# A nanobody against the barnase inhibitor of Bergeyella cardium

Target, the barnase inhibitor (possibly one domain of it): MNLYIDFVDIGDSEDFYTQLKEKLNLPESFNHSPEALLDYISTEVEHPLHIEFINMSVEQLDTFEDLLTALEDTEEEVEGFSFSYYLEQYED

Starting nanobody: EVQLVESGGGQVETGGSLRLSCQASGSDLDFRVMAWFRQRPGKEREFVATIRERRQRTTYGSSVKGRFTISRDNAKSTVYLQMNSLKPEDTAVYYCYANYNGIGSWGQGTQVTVSS

The target's site is an acidic helical surface, including Asp62, Glu65 and Glu72, alongside hydrophobic Val58, Leu61, Leu68, Tyr85 and Leu87. All structures and outcomes here are computed, not measured.

Numbering is sequential, not an antibody scheme. Every mutation is in the binder, and each step is compared with the baseline, the best design so far.

## The binding loops and the acidic helix

Problem: Binder Arg52, in the CDR2 loop, salt-bridges target Glu65 and Glu72, hydrogen-bonds to Thr69 and Tyr85, and lies against Leu68. Binder Asn99, in CDR3, touches target Asp62. Do arginine 52 to tyrosine and asparagine 99 to glycine improve complementarity?

Solution: No, predicted binding worsens sharply, and no reliable pose emerges. Tyrosine cannot form salt bridges, though either mutation could be responsible.

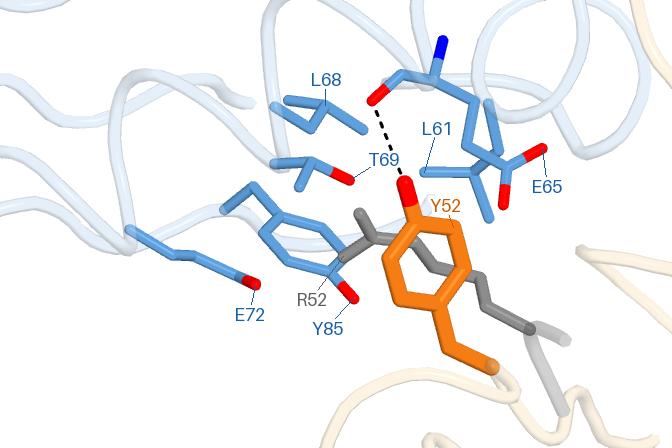
Arginine 52 to tyrosine near target Glu65 and Glu72, with the old side chain gray, the new orange and the target blue. Each close-up shows one of several predicted models, with close polar atoms joined by dashes; only those that persist from model to model count as bonds in the text.

Problem: Binder Arg32, in CDR1, meets target Asp62, Glu65 and Asp66; Thr59 touches target Leu87; Gly102 grazes Asp62. Would you kindly say whether arginine 32 to isoleucine, threonine 59 to proline and glycine 102 to proline tighten binding?

Solution: It is predicted to be far looser, with no trustworthy placement. The prolines may strain the backbone.

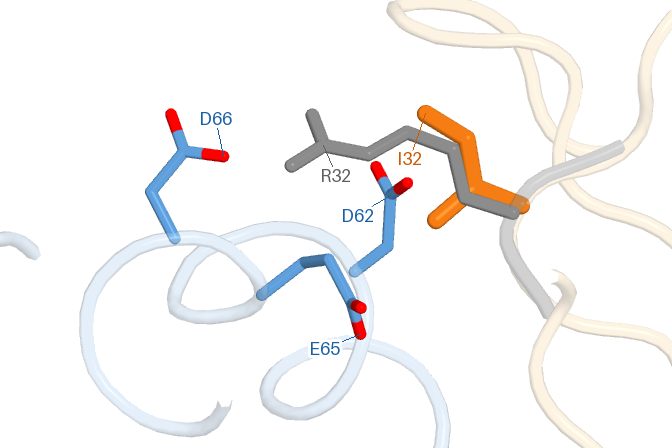
Arginine 32 to isoleucine, overlaid on the earlier pose, near target Asp62, Glu65 and Asp66.

Problem: Binder Arg32 salt-bridges target Asp66, Ala35 brushes target Val58, and Arg54 rests on target Glu65 and Thr69. Tighter or looser after arginine 32 to lysine, alanine 35 to leucine and arginine 54 to phenylalanine?

Solution: Much looser, the prediction says, and the pose is uncertain. Leucine may crowd the interface, or phenylalanine may suit acidic neighbours poorly.

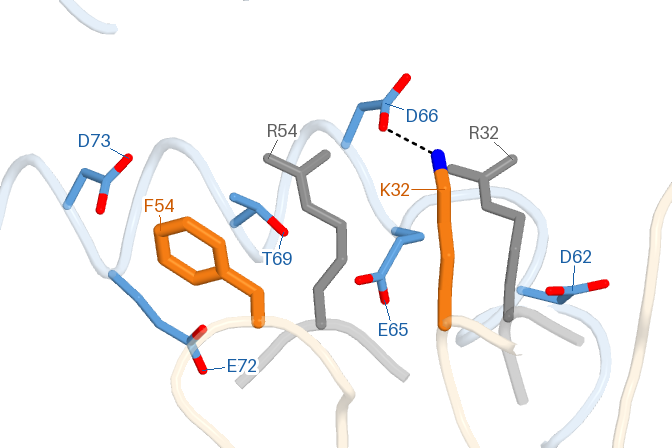
Arginine 54 to phenylalanine and arginine 32 to lysine near target Glu65, Asp66 and Thr69.

Problem: Binder Arg52 bridges the target's glutamates, and Thr59 touches its Leu87. Is binding gained or reduced with arginine 52 to leucine and threonine 59 to serine?

Solution: Greatly reduced in the model, without a dependable pose. Leucine offers neither charge nor side-chain hydrogen bonds, a plausible cause.

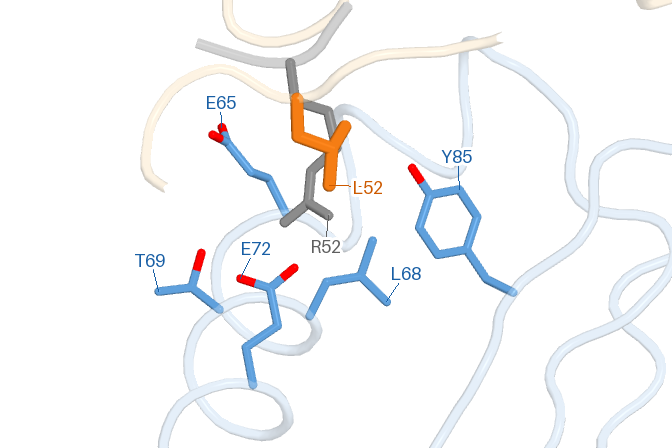
Arginine 52 to leucine near target Glu65, Leu68 and Glu72.

Problem: Binder Ala35, Arg52 and Thr59 face target Val58, the glutamate pair and Leu87, respectively. Is binding better with alanine 35 to methionine, arginine 52 to histidine and threonine 59 to phenylalanine?

Solution: No, it is predicted to be far worse, and the arrangement is unresolved. Histidine is short and mostly neutral, while the other two add bulk.

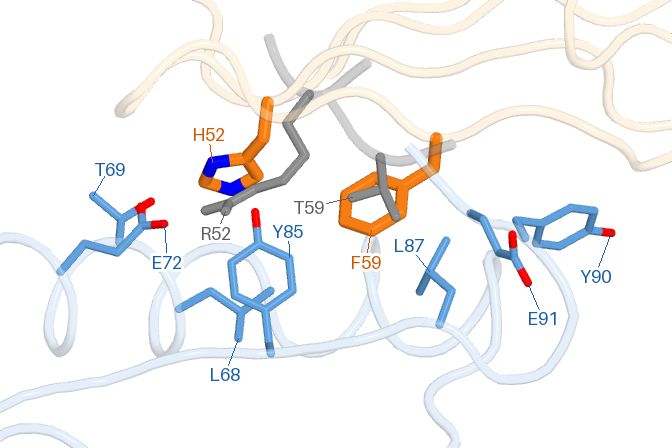
Arginine 52 to histidine and threonine 59 to phenylalanine near target Glu72, Tyr85 and Leu87.

## Along CDR2

Problem: Binder Glu53 has no lasting target contact. Suppose we are ordering glutamate 53 to proline: should we expect better or worse binding?

Solution: Better; predicted binding improves, and this becomes the baseline. Pro53 settles against target Glu65 and binder Asn99 reaches target Glu59, although binder Arg32 loses its contacts. Removing a negative charge near acids, or stiffening the loop, probably helps.

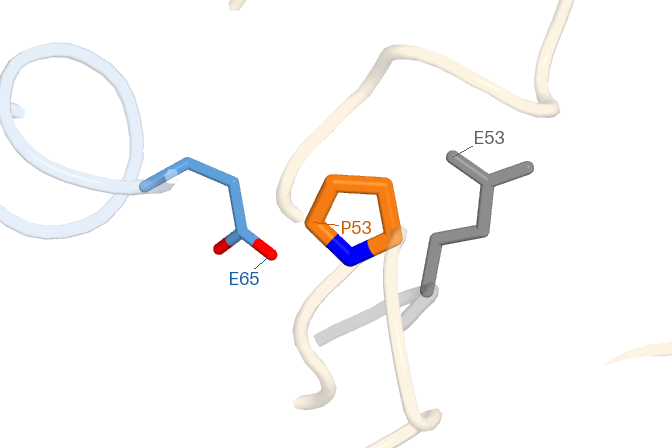
Glutamate 53 to proline beside target Glu65.

Problem: Binder Pro53 touches target Glu65, Arg57 salt-bridges target Glu72 and Glu76, and Thr59 now hydrogen-bonds to target Tyr85. Do proline 53 to leucine, arginine 57 to asparagine and threonine 59 to proline improve the fit?

Solution: No, modelled binding worsens. Binder Asn57 and Pro59 both meet target Tyr85, and binder Arg32 re-engages, but Leu53 loses contact. The lost salt bridges and several CDR3 contacts may outweigh those gains.

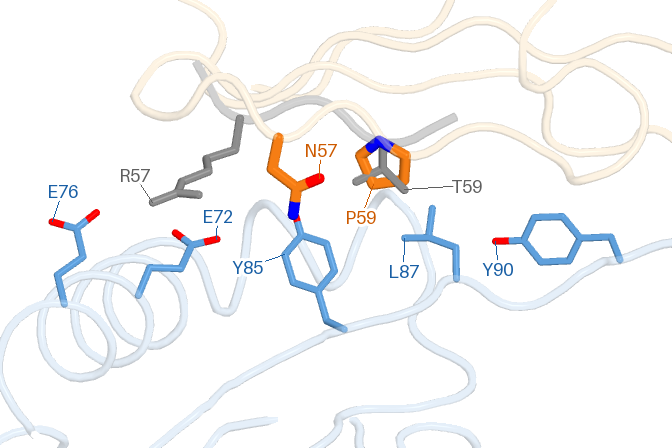
Threonine 59 to proline and arginine 57 to asparagine near target Glu72, Tyr85 and Leu87.

## CDR3 and the periphery

Problem: Binder Gly102 grazes target Asp62. Could you tell me whether glycine 102 to phenylalanine binds more tightly or more loosely?

Solution: Neither; it is expected to bind about as well, so the baseline stays. The ring only skims target Glu59, and gains and losses elsewhere apparently cancel.

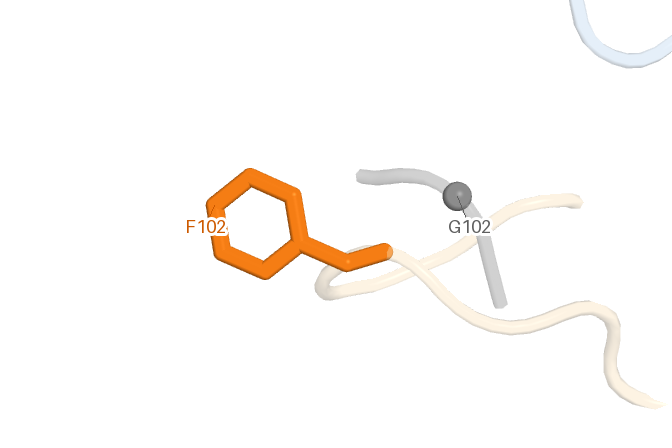
Glycine 102 to phenylalanine, with no target residue close enough to draw.

Problem: Binder Arg55 salt-bridges target Asp73 and Glu76, while Asn99 touches target Glu59 and Asp62. Tighter or looser after arginine 55 to glutamate and asparagine 99 to aspartate?

Solution: Neither, really, by prediction, and neither mutation is kept. Binder Glu55 disengages and Asp99 sits near like charges. Both look unfavorable, so the contacts do not explain this tolerance.

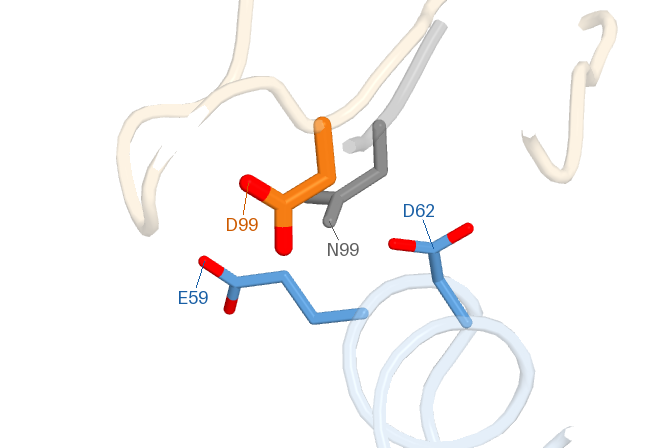
Asparagine 99 to aspartate near target Glu59 and Asp62.

Problem: Binder Arg32 now lacks a stable partner, and Asn99 touches target Glu59 and Asp62. Is binding gained or reduced with arginine 32 to lysine and asparagine 99 to serine?

Solution: Gained, in the model, and both enter the baseline. Binder Lys32 stays free, while Ser99 and the Tyr100 backbone hydrogen-bond to target Asp62. A small hydroxyl may let the loop approach that carboxylate, though serine is not tested alone.

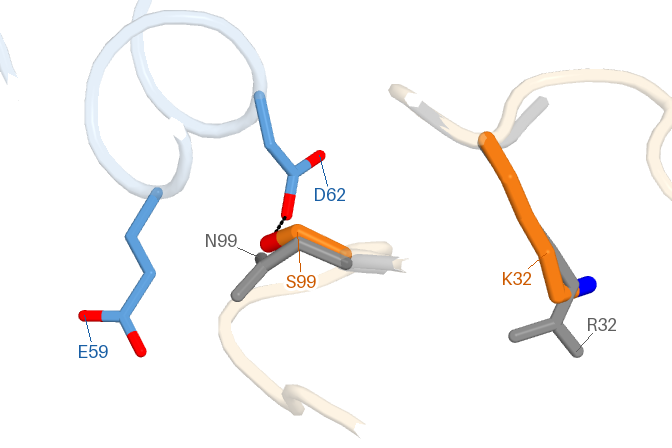
Asparagine 99 to serine and arginine 32 to lysine, with target Glu59 and Asp62.

Problem: Binder Asp30 and Gln56 make no persistent contacts; Tyr100 holds target Asp62 through its backbone. Is binding better with aspartate 30 to glutamate, glutamine 56 to glycine and tyrosine 100 to glutamine?

Solution: Yes, predicted binding is better, and all three are carried forward. Their own contacts are unchanged, leaving the cause unclear. Elsewhere, binder Phe47 gains target Tyr90, while binder Arg55 releases target Glu76.

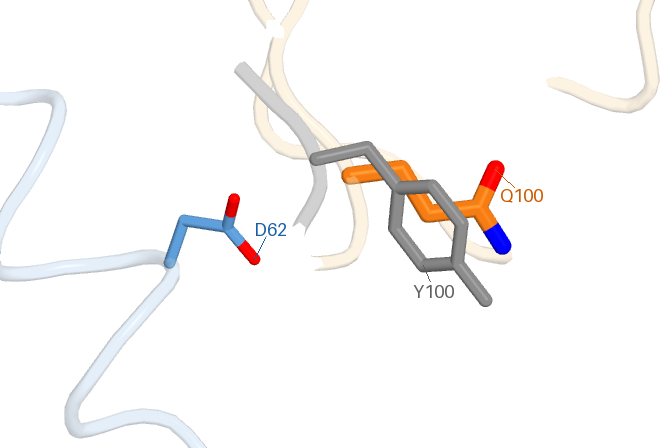
Tyrosine 100 to glutamine beside target Asp62.

## The CDR2 arginines and the CDR3 backbone

Problem: Binder Glu30 has no regular partner, and Arg55 salt-bridges target Asp73. Before ordering glutamate 30 to arginine with arginine 55 to serine, do we expect better or worse?

Solution: Worse; computed binding drops. Neither new residue engages, and binder Phe47 loses target Tyr90. Since an earlier variant tolerates losing Arg55, that salt bridge may not be the explanation.

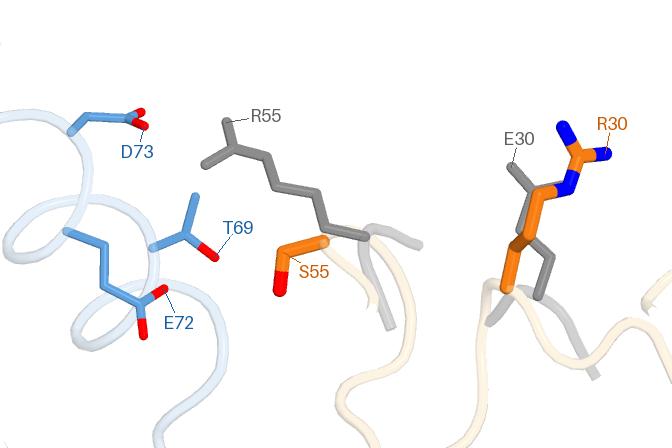
Arginine 55 to serine and glutamate 30 to arginine, with target Thr69, Glu72 and Asp73.

Problem: Binder Val33 covers target Leu61 and Asp62, while Arg52 and Pro53 both meet target Glu65. Do valine 33 to proline, arginine 52 to glutamate and proline 53 to serine improve complementarity?

Solution: No, predicted binding falls steeply, leaving no credible pose. A glutamate placed between target glutamates would likely be repelled, though the other mutations may contribute.

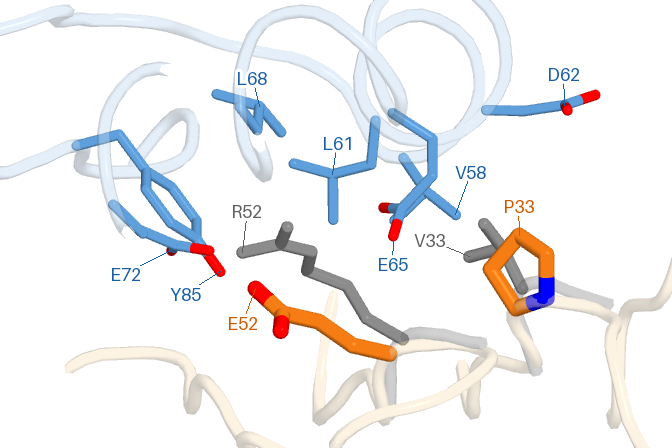
Arginine 52 to glutamate and valine 33 to proline, overlaid on the earlier pose, near target Leu61, Glu65 and Glu72.

Problem: Binder Arg52 and Arg57 share target Glu72, and Thr59 touches target Leu87. Please tell me: do arginine 52 to phenylalanine, arginine 57 to tyrosine and threonine 59 to arginine tighten or loosen binding?

Solution: They are expected to loosen it greatly, and the pose is doubtful. The relocated arginine presumably cannot replace those removed.

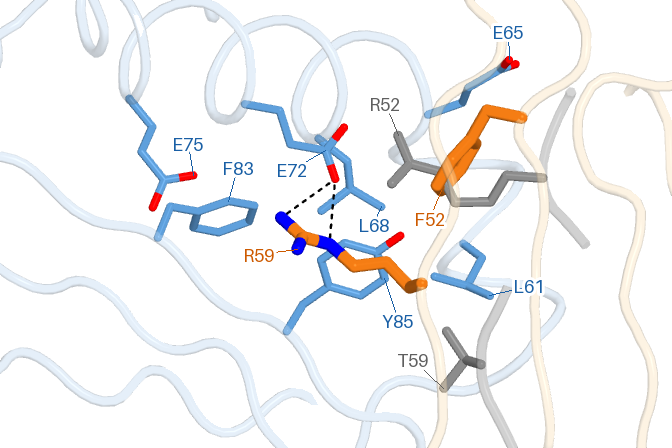
Arginine 52 to phenylalanine and threonine 59 to arginine near target Glu65, Glu72 and Tyr85.

Problem: The backbone of binder Gly102 now hydrogen-bonds to target Asp62. Tighter or looser after glycine 102 to serine?

Solution: Neither, as modelled, so glycine stays. The bond survives, probably because it needs no side chain.

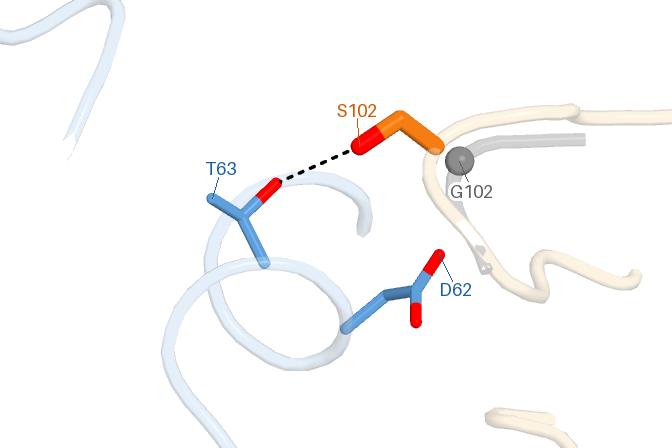
Glycine 102 to serine near target Asp62 and Thr63.

Problem: Binder Arg52 still links target Glu65, Leu68, Thr69, Glu72 and Tyr85. Is binding gained or reduced with arginine 52 to valine?

Solution: Predicted binding is severely reduced. Valine merely brushes target Leu61 and Tyr85, and new contacts from binder Arg54 and Arg57 fail to compensate. This lone mutation isolates position 52, suggesting that reach and charge matter there.

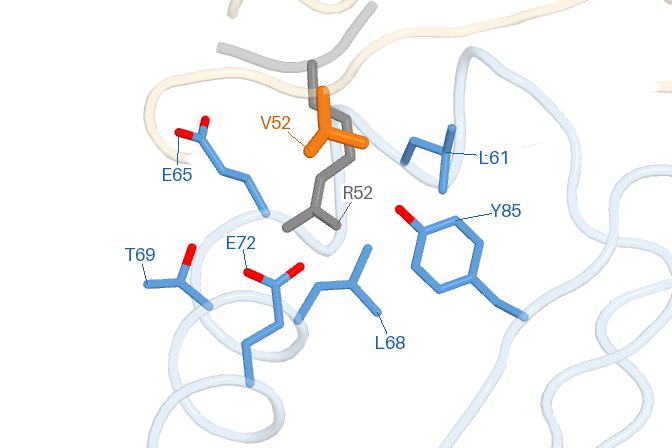
Arginine 52 to valine near target Leu61, Glu65, Glu72 and Tyr85.

Problem: Binder Arg57 salt-bridges target Glu72, and the Gly102 backbone holds target Asp62. Is binding better with arginine 57 to serine and glycine 102 to arginine?

Solution: No, the prediction is worse. Binder Arg102 keeps the backbone bond, but Ser57 scarcely reaches the target. Losing its salt bridge is a likely cost, even though binder Arg54 and Arg55 form new ones.

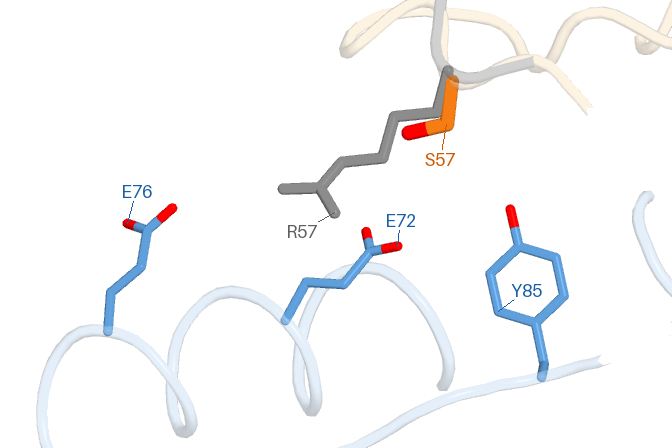
Arginine 57 to serine near target Glu72, Glu76 and Tyr85.

Problem: Binder Arg52 spans the target's glutamates, and Ser99 hydrogen-bonds to its Asp62. Considering an order for arginine 52 to asparagine with serine 99 to glutamate, should we expect better or worse?

Solution: Far worse in predicted binding, with no convincing pose. Asparagine is probably too short and lacks charge, while glutamate may repel target Asp62.

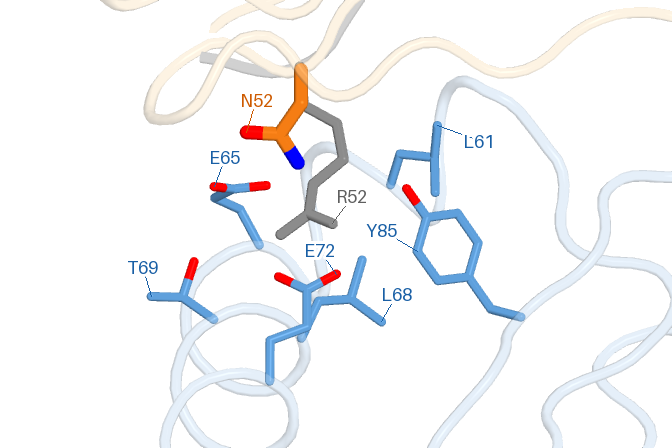
Arginine 52 to asparagine, overlaid on the earlier pose, near target Glu65, Thr69 and Glu72.

## The whole interface

The best design carries Glu30, Lys32, Pro53, Gly56, Ser99 and Gln100. It is predicted to bind far better than the start, with a confidently modelled interface.

Its sequence: EVQLVESGGGQVETGGSLRLSCQASGSDLEFKVMAWFRQRPGKEREFVATIRPRRGRTTYGSSVKGRFTISRDNAKSTVYLQMNSLKPEDTAVYYCYASQNGIGSWGQGTQVTVSS

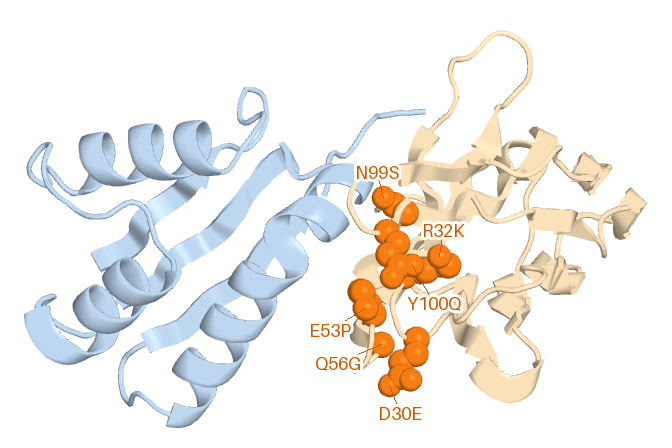
The final complex, target pale blue and binder pale orange, with mutated side chains as orange spheres.

The predictions favor, above all, arginine at binder position 52, long and positive enough to span target Glu65 and Glu72. Every variant replacing it fares far worse. They also favor proline at 53 and, less certainly, arginine at 57. Around target Asp62, the preferred arrangement is a small hydroxyl at binder position 99 followed by backbone hydrogen bonds from 100 to 102, where the last side chain seems to matter little.

Binder Val33, Phe37, Phe47 and Tyr97 cover the target's hydrophobic patch, although none is tested alone. Avoid short, aromatic or acidic replacements at 52, and be wary of enlarging Ala35 or changing Thr59, mutations seen only in combinations predicted to bind worse.